Engineer: A threonine on one strand of this target meets both antibody chains at once. The target is a BACON domain-containing protein from Deinococcus ruber, and the binder is an Fv.

Target: MPKQLSIQDAGGQPLASFDFGEVLPGTSSSNKALLITNTGDADIAAVSAWIEQTSIADGELKVTVGGVTITSTDQASATALGSLAVGVSLTGQAWFSVPADSVGVPVDTGMLRLRGV

Starting design: VH: EVQLVESGPSLVKPSQTLSLTCSVTGDSITSDNWNWIRKFPGNKLEFMGYIFLGGSTLYKPSLKSRISITRDTSKNQYFLQLNSVTAEDTATYYCARTPVSYYDLAFAMDYWGQGTSVTVSS VL: DIQMTQTTSSLSASLGDGITISCRASQDISDFLNWYQQKPDGTVKLLIYYSDNLASGVPSRFSGSGSGTDYSLTISNLEQEDIATYFCQQFVRFPWTFGGGTKLEIK

Structure prediction before any mutation:
């Protein structure tokens, strides 16, 4: 009985991670496209999302889904993305931005989280 | 130069299966995403579905019970199958590419075939 | 599904004129919109992607604008080759949907 969400890259593959490469202070990476699809057999009444960041000062994962910017950093304040019927997808974009005053680090990450009810 | 050419029957009887082929040159069908679109009399366009570079598919939900998109990577071709057609399926059918490696063009259809006219009639 | 509406089905204009083609979405599509040109011989070409980015090889007399639910394609200095039907298409929510088209004629 699954309500089931899948995150896919632009090529339709299940997405575990994006590598945005080197991003200099004061710049952003190129956008990478993603799809969020209801791959289950029941409609999802509400999809919500948030982004867990390692550090905003060192860089920030940015995500839009269905035209909505994901500003929330925890589940309690999750960004609402609306309903998602079986087989329907939302288009998203992801990029990484580094503040101009960043000191730089070897690796910086963020995690997109989704919940469907 | 990427080129797409649709081929198949111009006349199909009601209740039969419409089968179309898109032949692709200038790109590998395993490198990008490939779409089927149709244009009805009166100029209304409908996106039908697409096959991803890895072979998985995504279909318009209202067509899901009748549609199949497949490919033959050795011939660099992909196919549309539409079951149980009615007169409402009379349209010009197009194949089109969505490039994957050009992130700024994601989900755009940058190359289209010329279209093939299909009439569903007794 | 998101409905895309081009209320003007046909436009008539003279060579050298500027024209604007409107496209309206049934909900906010946040610039996830493409424009296509279909010439009278049936060939289709991507003109504009992501609301206002010119596709490769498209003349600069074409431009896109808009936000939210309301979008426009502008063609300045019309040329004979611009005789075509123009379609908008959203890509924010699958299935992707198209406007009804606007046919441009030269009088």

How should I read what follows?

Analyst: Every structure and binding effect comes from evaluating modelled interfaces, not from measurement. Numbering is sequential along each chain. Binder residues carry VH or VL, and the rest are the target's, including that threonine, T91.

Engineer: Is the effect of VH F107H/VL S30N on affinity positive, negative, or null?

Analyst: Strongly negative, as predicted. In the starting design, VH F107 in CDR-H3 packs against L35 and T91, and VL S30 in CDR-L1 hydrogen-bonds to the G67 backbone. A polar histidine may suit that leucine poorly, but the variant has no reliable pose, and neither mutation is isolated.

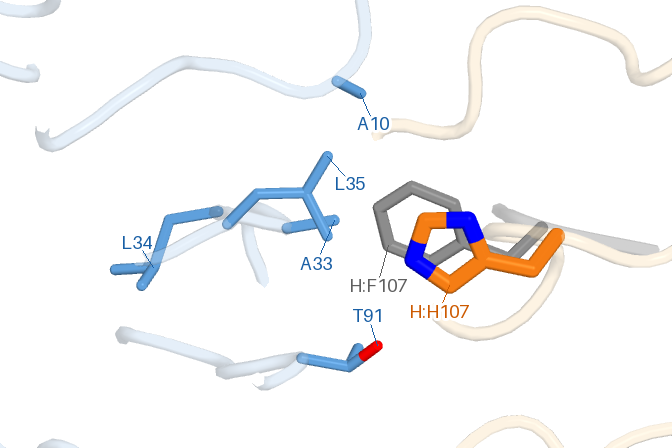
VH F107H near target L35 and T91, laid onto the earlier pose, with the old side chain gray, the new one orange and target residues blue. Here and below, any dashes link polar atoms that lie close in one sampled model; the discussion ignores those that don't recur across predictions.

Engineer: What's the verdict on VL R93N?

Analyst: Unfavourable, with much weaker predicted binding. This CDR-L3 arginine lies along V88 and L90 and hydrogen-bonds to the S83 backbone. The new pose is uncertain, but asparagine is probably too short to do both jobs.

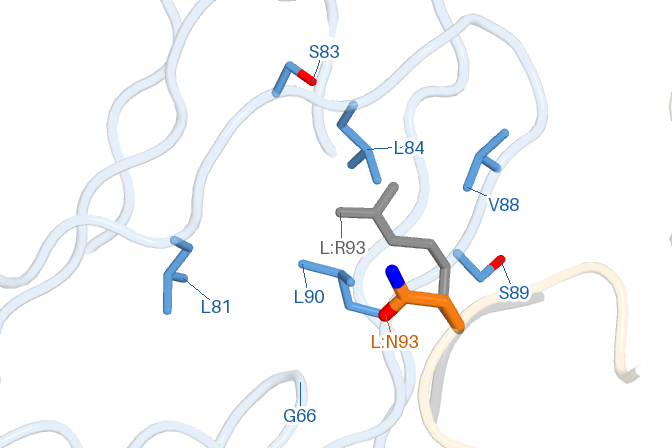
VL R93N laid onto the earlier pose, beside target S83, V88 and L90.

Engineer: Does VH F107L/VL F91Y do anything to binding at all?

Analyst: Yes, it weakens it greatly in the prediction. Leucine removes the VH ring that rests on L35 and T91. VL F91 in CDR-L3 bonds to T91 through its backbone, which tyrosine could also do. With no dependable pose, the cause stays open.

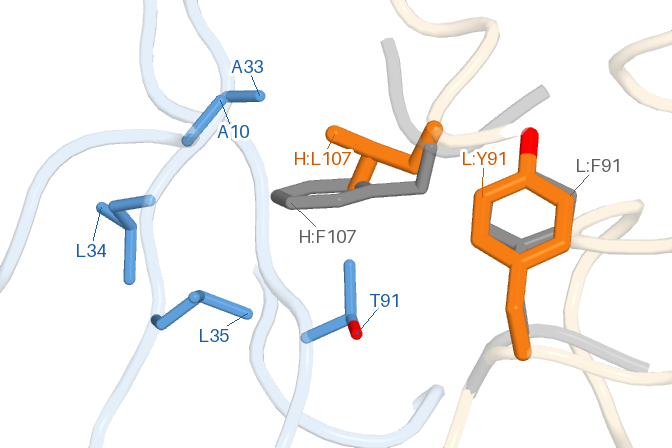
VH F107L/VL F91Y, with target A33, L35 and T91.

Engineer: Does VL F94Y reduce the binder's affinity for the target?

Analyst: Yes, predicted affinity falls. VL F94 in CDR-L3 packs on S89 and pairs with it backbone to backbone. The added hydroxyl may be hard to accommodate, though the variant can't be placed confidently enough to tell.

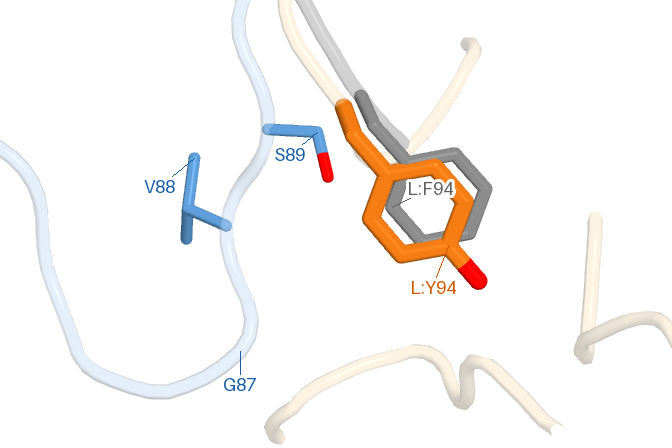
VL F94Y, with target G87, V88 and S89.

Engineer: How is the thermodynamic favourability of binding affected by VL F32V/F91L?

Analyst: It is predicted to go down sharply. VL F32 in CDR-L1 only grazes T64, G67, T91 and Q93, while VL F91 holds the backbone bond to T91. Losing both rings might loosen these loops, but no trustworthy pose emerges. The starting design remains the working design.

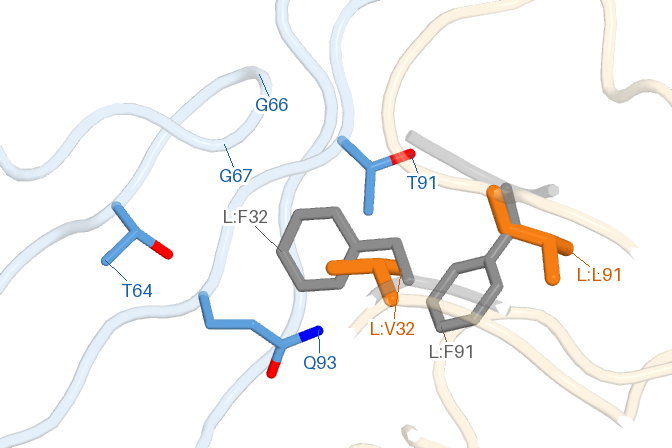
VL F32V/F91L, with target T64, G67, T91 and Q93.

Engineer: Should VH G54S be avoided?

Analyst: No, it gives a large boost in predicted binding. The CDR-H2 glycine hardly reaches G11 and Q13. Serine pairs its backbone with G11, adds hydrogen bonds to the G11 and G12 backbones, and packs on G12 and Q13. Glycines leave their backbone accessible, which probably suits a small polar partner. This becomes the working design.

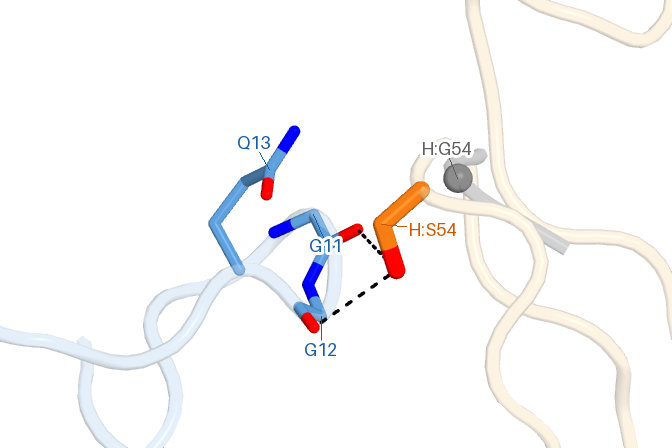
VH G54S, with target G11, G12 and Q13.

Engineer: Which way does VH L58I/VL F94I move affinity?

Analyst: Upward, by prediction. VH I58, like the leucine before it, only skims T37, G87 and S89. VL I94 keeps the packing and backbone pairing with S89, so these need no ring. Elsewhere, VL V92 and VL W96 gain contact with T91 and VH L105 with K32, while VH V100 eases off A10 and G11, and VH P61 off G87. The interface may be settling differently. Neither mutation can claim the gain alone, and both carry forward.

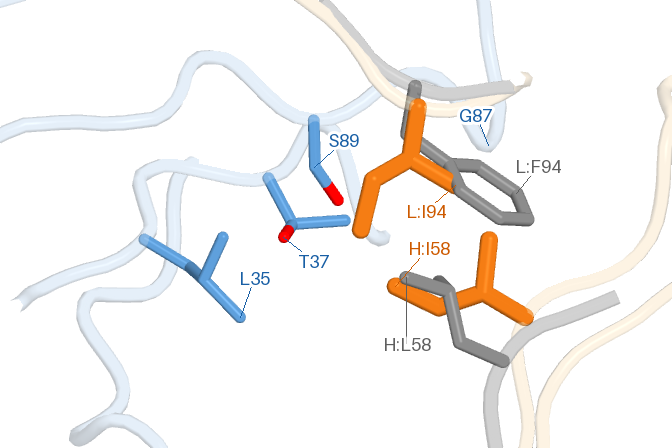
VL F94I/VH L58I, with target L35, T37, G87 and S89.

Engineer: What's the verdict on VH F52Y/S54A?

Analyst: Unfavourable, with weaker modelled binding. In CDR-H2, VH Y52 packs on G11, G12 and L35 just as phenylalanine does. VH A54 still touches Q13 but loses serine's hydrogen bonds to G11 and G12. That loss is a plausible cause, though the tyrosine may contribute.

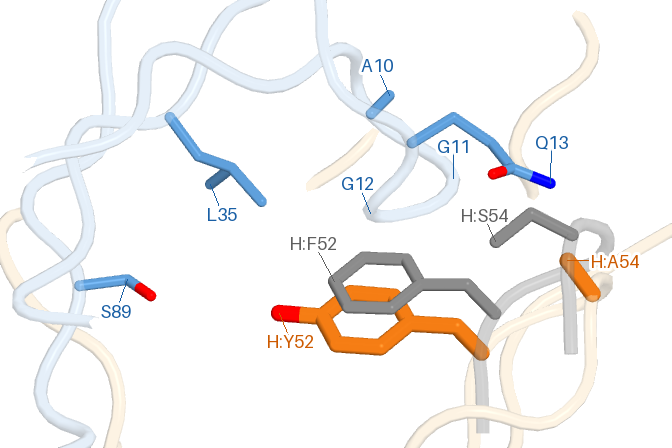
VH F52Y/S54A, with target G11, G12, Q13 and L35.

Engineer: Does VH S54N/V100T do anything to binding?

Analyst: Not really, it's predicted to be about neutral. VH N54 gives up the bonds to G11 but keeps one to the G12 backbone and packs on G12 and Q13. In CDR-H3, VH T100 loses valine's already faint contact with A10 and G11. A polar side chain bonding to the loop may be enough at VH 54, unless the mutations offset each other. The working design keeps serine and valine.

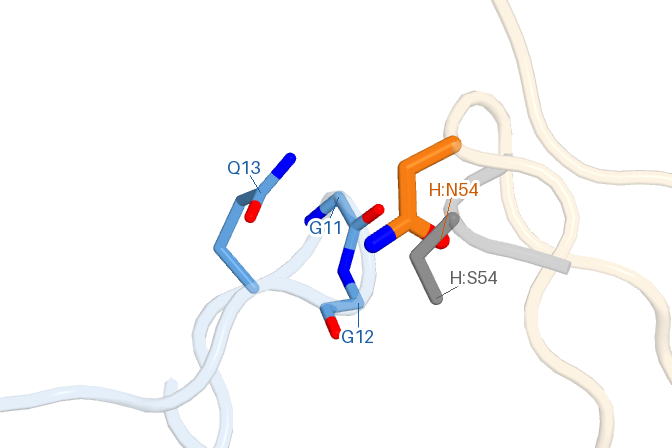
VH S54N, with target G11, G12 and Q13.

Engineer: Does VH F52M/VL F91T reduce affinity?

Analyst: Yes, the predicted drop is large. It removes the VH ring lying over G11, G12 and L35, and the VL ring beside the backbone bond to T91. The pose is unresolved, and either loss could matter.

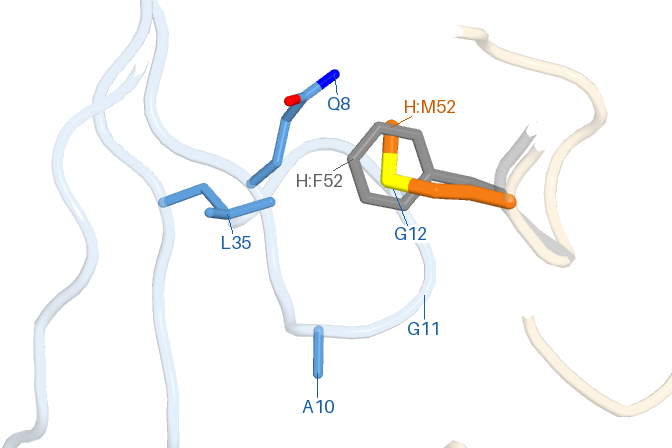
VH F52M, with target G11, G12 and L35.

Engineer: How does VH L53R/VL F32W affect the favourability of binding?

Analyst: It goes up in the prediction. VH R53 in CDR-H2 packs on G11, as leucine does. In the working design, VL F32 packs only on G67, whereas tryptophan spreads over T64, G66, G67, T91, G92 and Q93. A broad, flat ring plausibly suits this glycine-rich surface, though the pair isn't separated. VH S56 also gains a hydrogen bond to Q8, and VL I94 reaches L35. Both mutations join the working design.

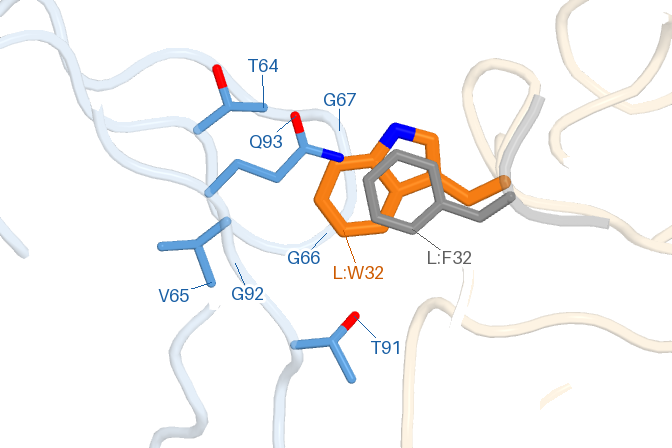
VL F32W, with target T64, G66, G67, T91, G92 and Q93.

Engineer: Should VH S56N be avoided?

Analyst: Not necessarily; it's computed to be roughly neutral. This CDR-H2 serine hydrogen-bonds to Q8 and the G12 backbone. Asparagine keeps only the G12 bond, suggesting the one to Q8 adds little. Serine stays.

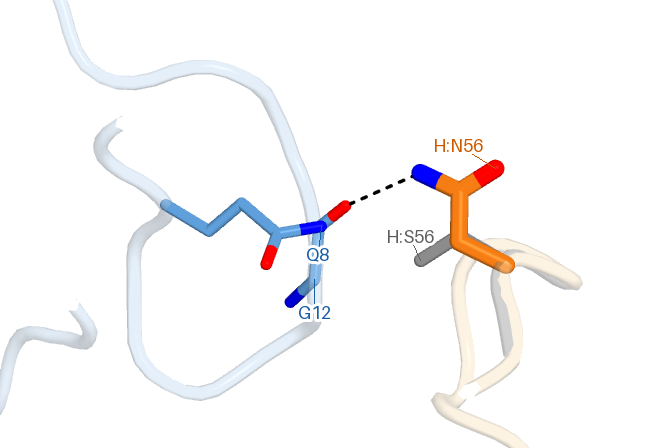
VH S56N, with target Q8 and G12.

Engineer: Is the effect of VH V100F positive, negative, or null?

Analyst: Negative, as modelled. Valine packs on A10, and phenylalanine reaches G11 too. VH S56 loses its bond to Q8, but the previous design loses that without evident cost. The contacts don't explain this result well.

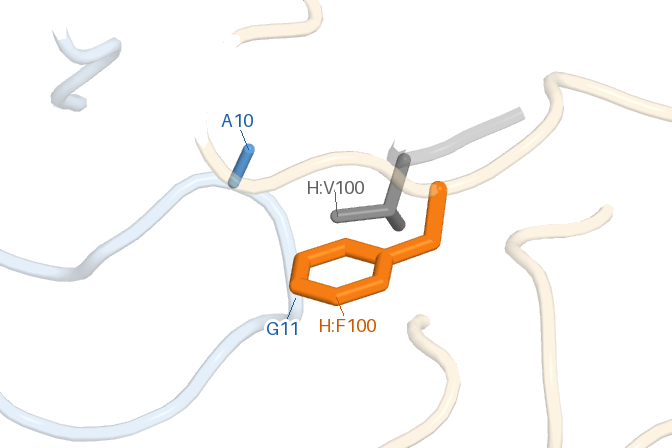
VH V100F, with target A10 and G11.

Engineer: What's the verdict on VH F52N?

Analyst: Very unfavourable, with far weaker predicted binding. Asparagine touches G11 but leaves G12 and L35. Its neighbours suffer too: VH R53 comes off G11, and VH S54 loses its bonds there. The ring probably both covers the surface and holds CDR-H2 against the loop.

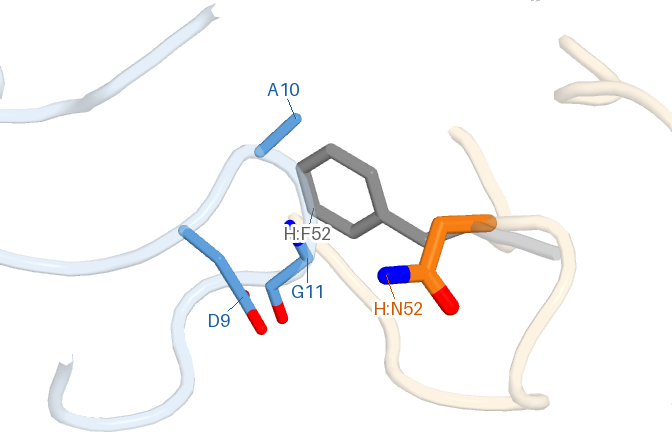
VH F52N, with the old binder laid onto the new pose, beside target D9, A10 and G11.

Engineer: Does VH N33V/VL F91H do anything to binding?

Analyst: Yes, it's predicted to weaken it severely. VH N33 in CDR-H1 hydrogen-bonds to the A10 backbone, which a valine side chain cannot do. VL H91 could in principle keep the backbone bond to T91, but no convincing pose forms, so the blame can't be divided.

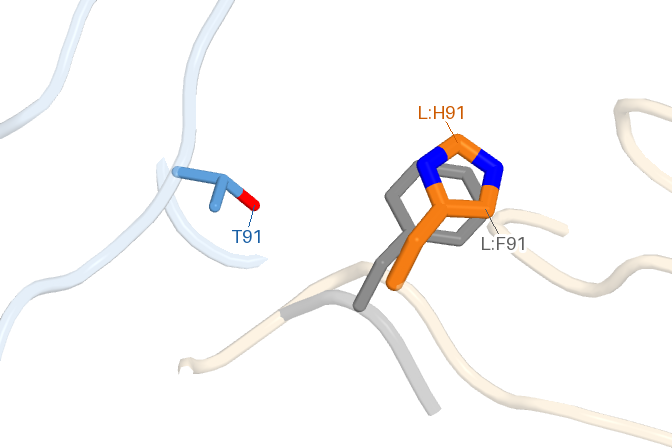
VL F91H, with target T91.

Engineer: Which design comes out best overall?

Analyst: The one carrying VH L53R/G54S/L58I and VL F32W/F94I. Its modelled interface is confident, and its predicted binding is far better than the starting design's.

Final design: VH: EVQLVESGPSLVKPSQTLSLTCSVTGDSITSDNWNWIRKFPGNKLEFMGYIFRSGSTIYKPSLKSRISITRDTSKNQYFLQLNSVTAEDTATYYCARTPVSYYDLAFAMDYWGQGTSVTVSS VL: DIQMTQTTSSLSASLGDGITISCRASQDISDWLNWYQQKPDGTVKLLIYYSDNLASGVPSRFSGSGSGTDYSLTISNLEQEDIATYFCQQFVRIPWTFGGGTKLEIK

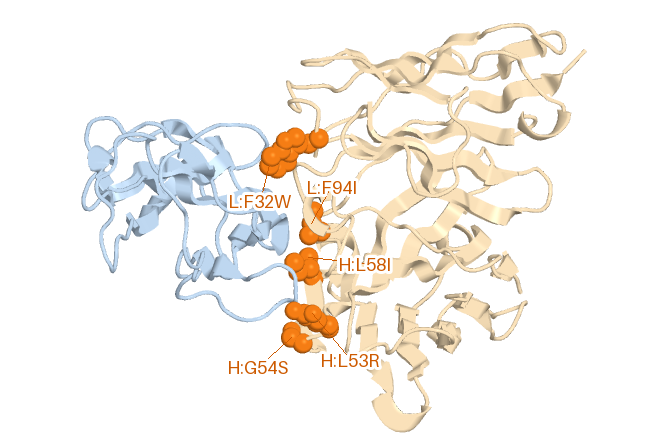
The whole final complex, with the target pale blue, the binder pale orange and the side chains that differ from the start as orange spheres.

Engineer: So what does this target want from a binder?

Analyst: At the loop from A10 to Q13, the predictions favour a phenylalanine at VH 52 and a small hydrogen-bonding side chain at VH 54, supported by VH N33. Along the strand around T91, they favour CDR-L3 backbone pairing through VL V92 and VL I94, with the long VL R93 reaching S83. Tryptophan at VL 32 covers the neighbouring glycines, though it and VL I94 each improve predicted binding only as part of a pair.

They argue against asparagine at VH 52 or VL 93, tyrosine at VL 94 and phenylalanine at VH 100. They also favour keeping VH F107 and VL F91: every design replacing either fares far worse, although always alongside another mutation.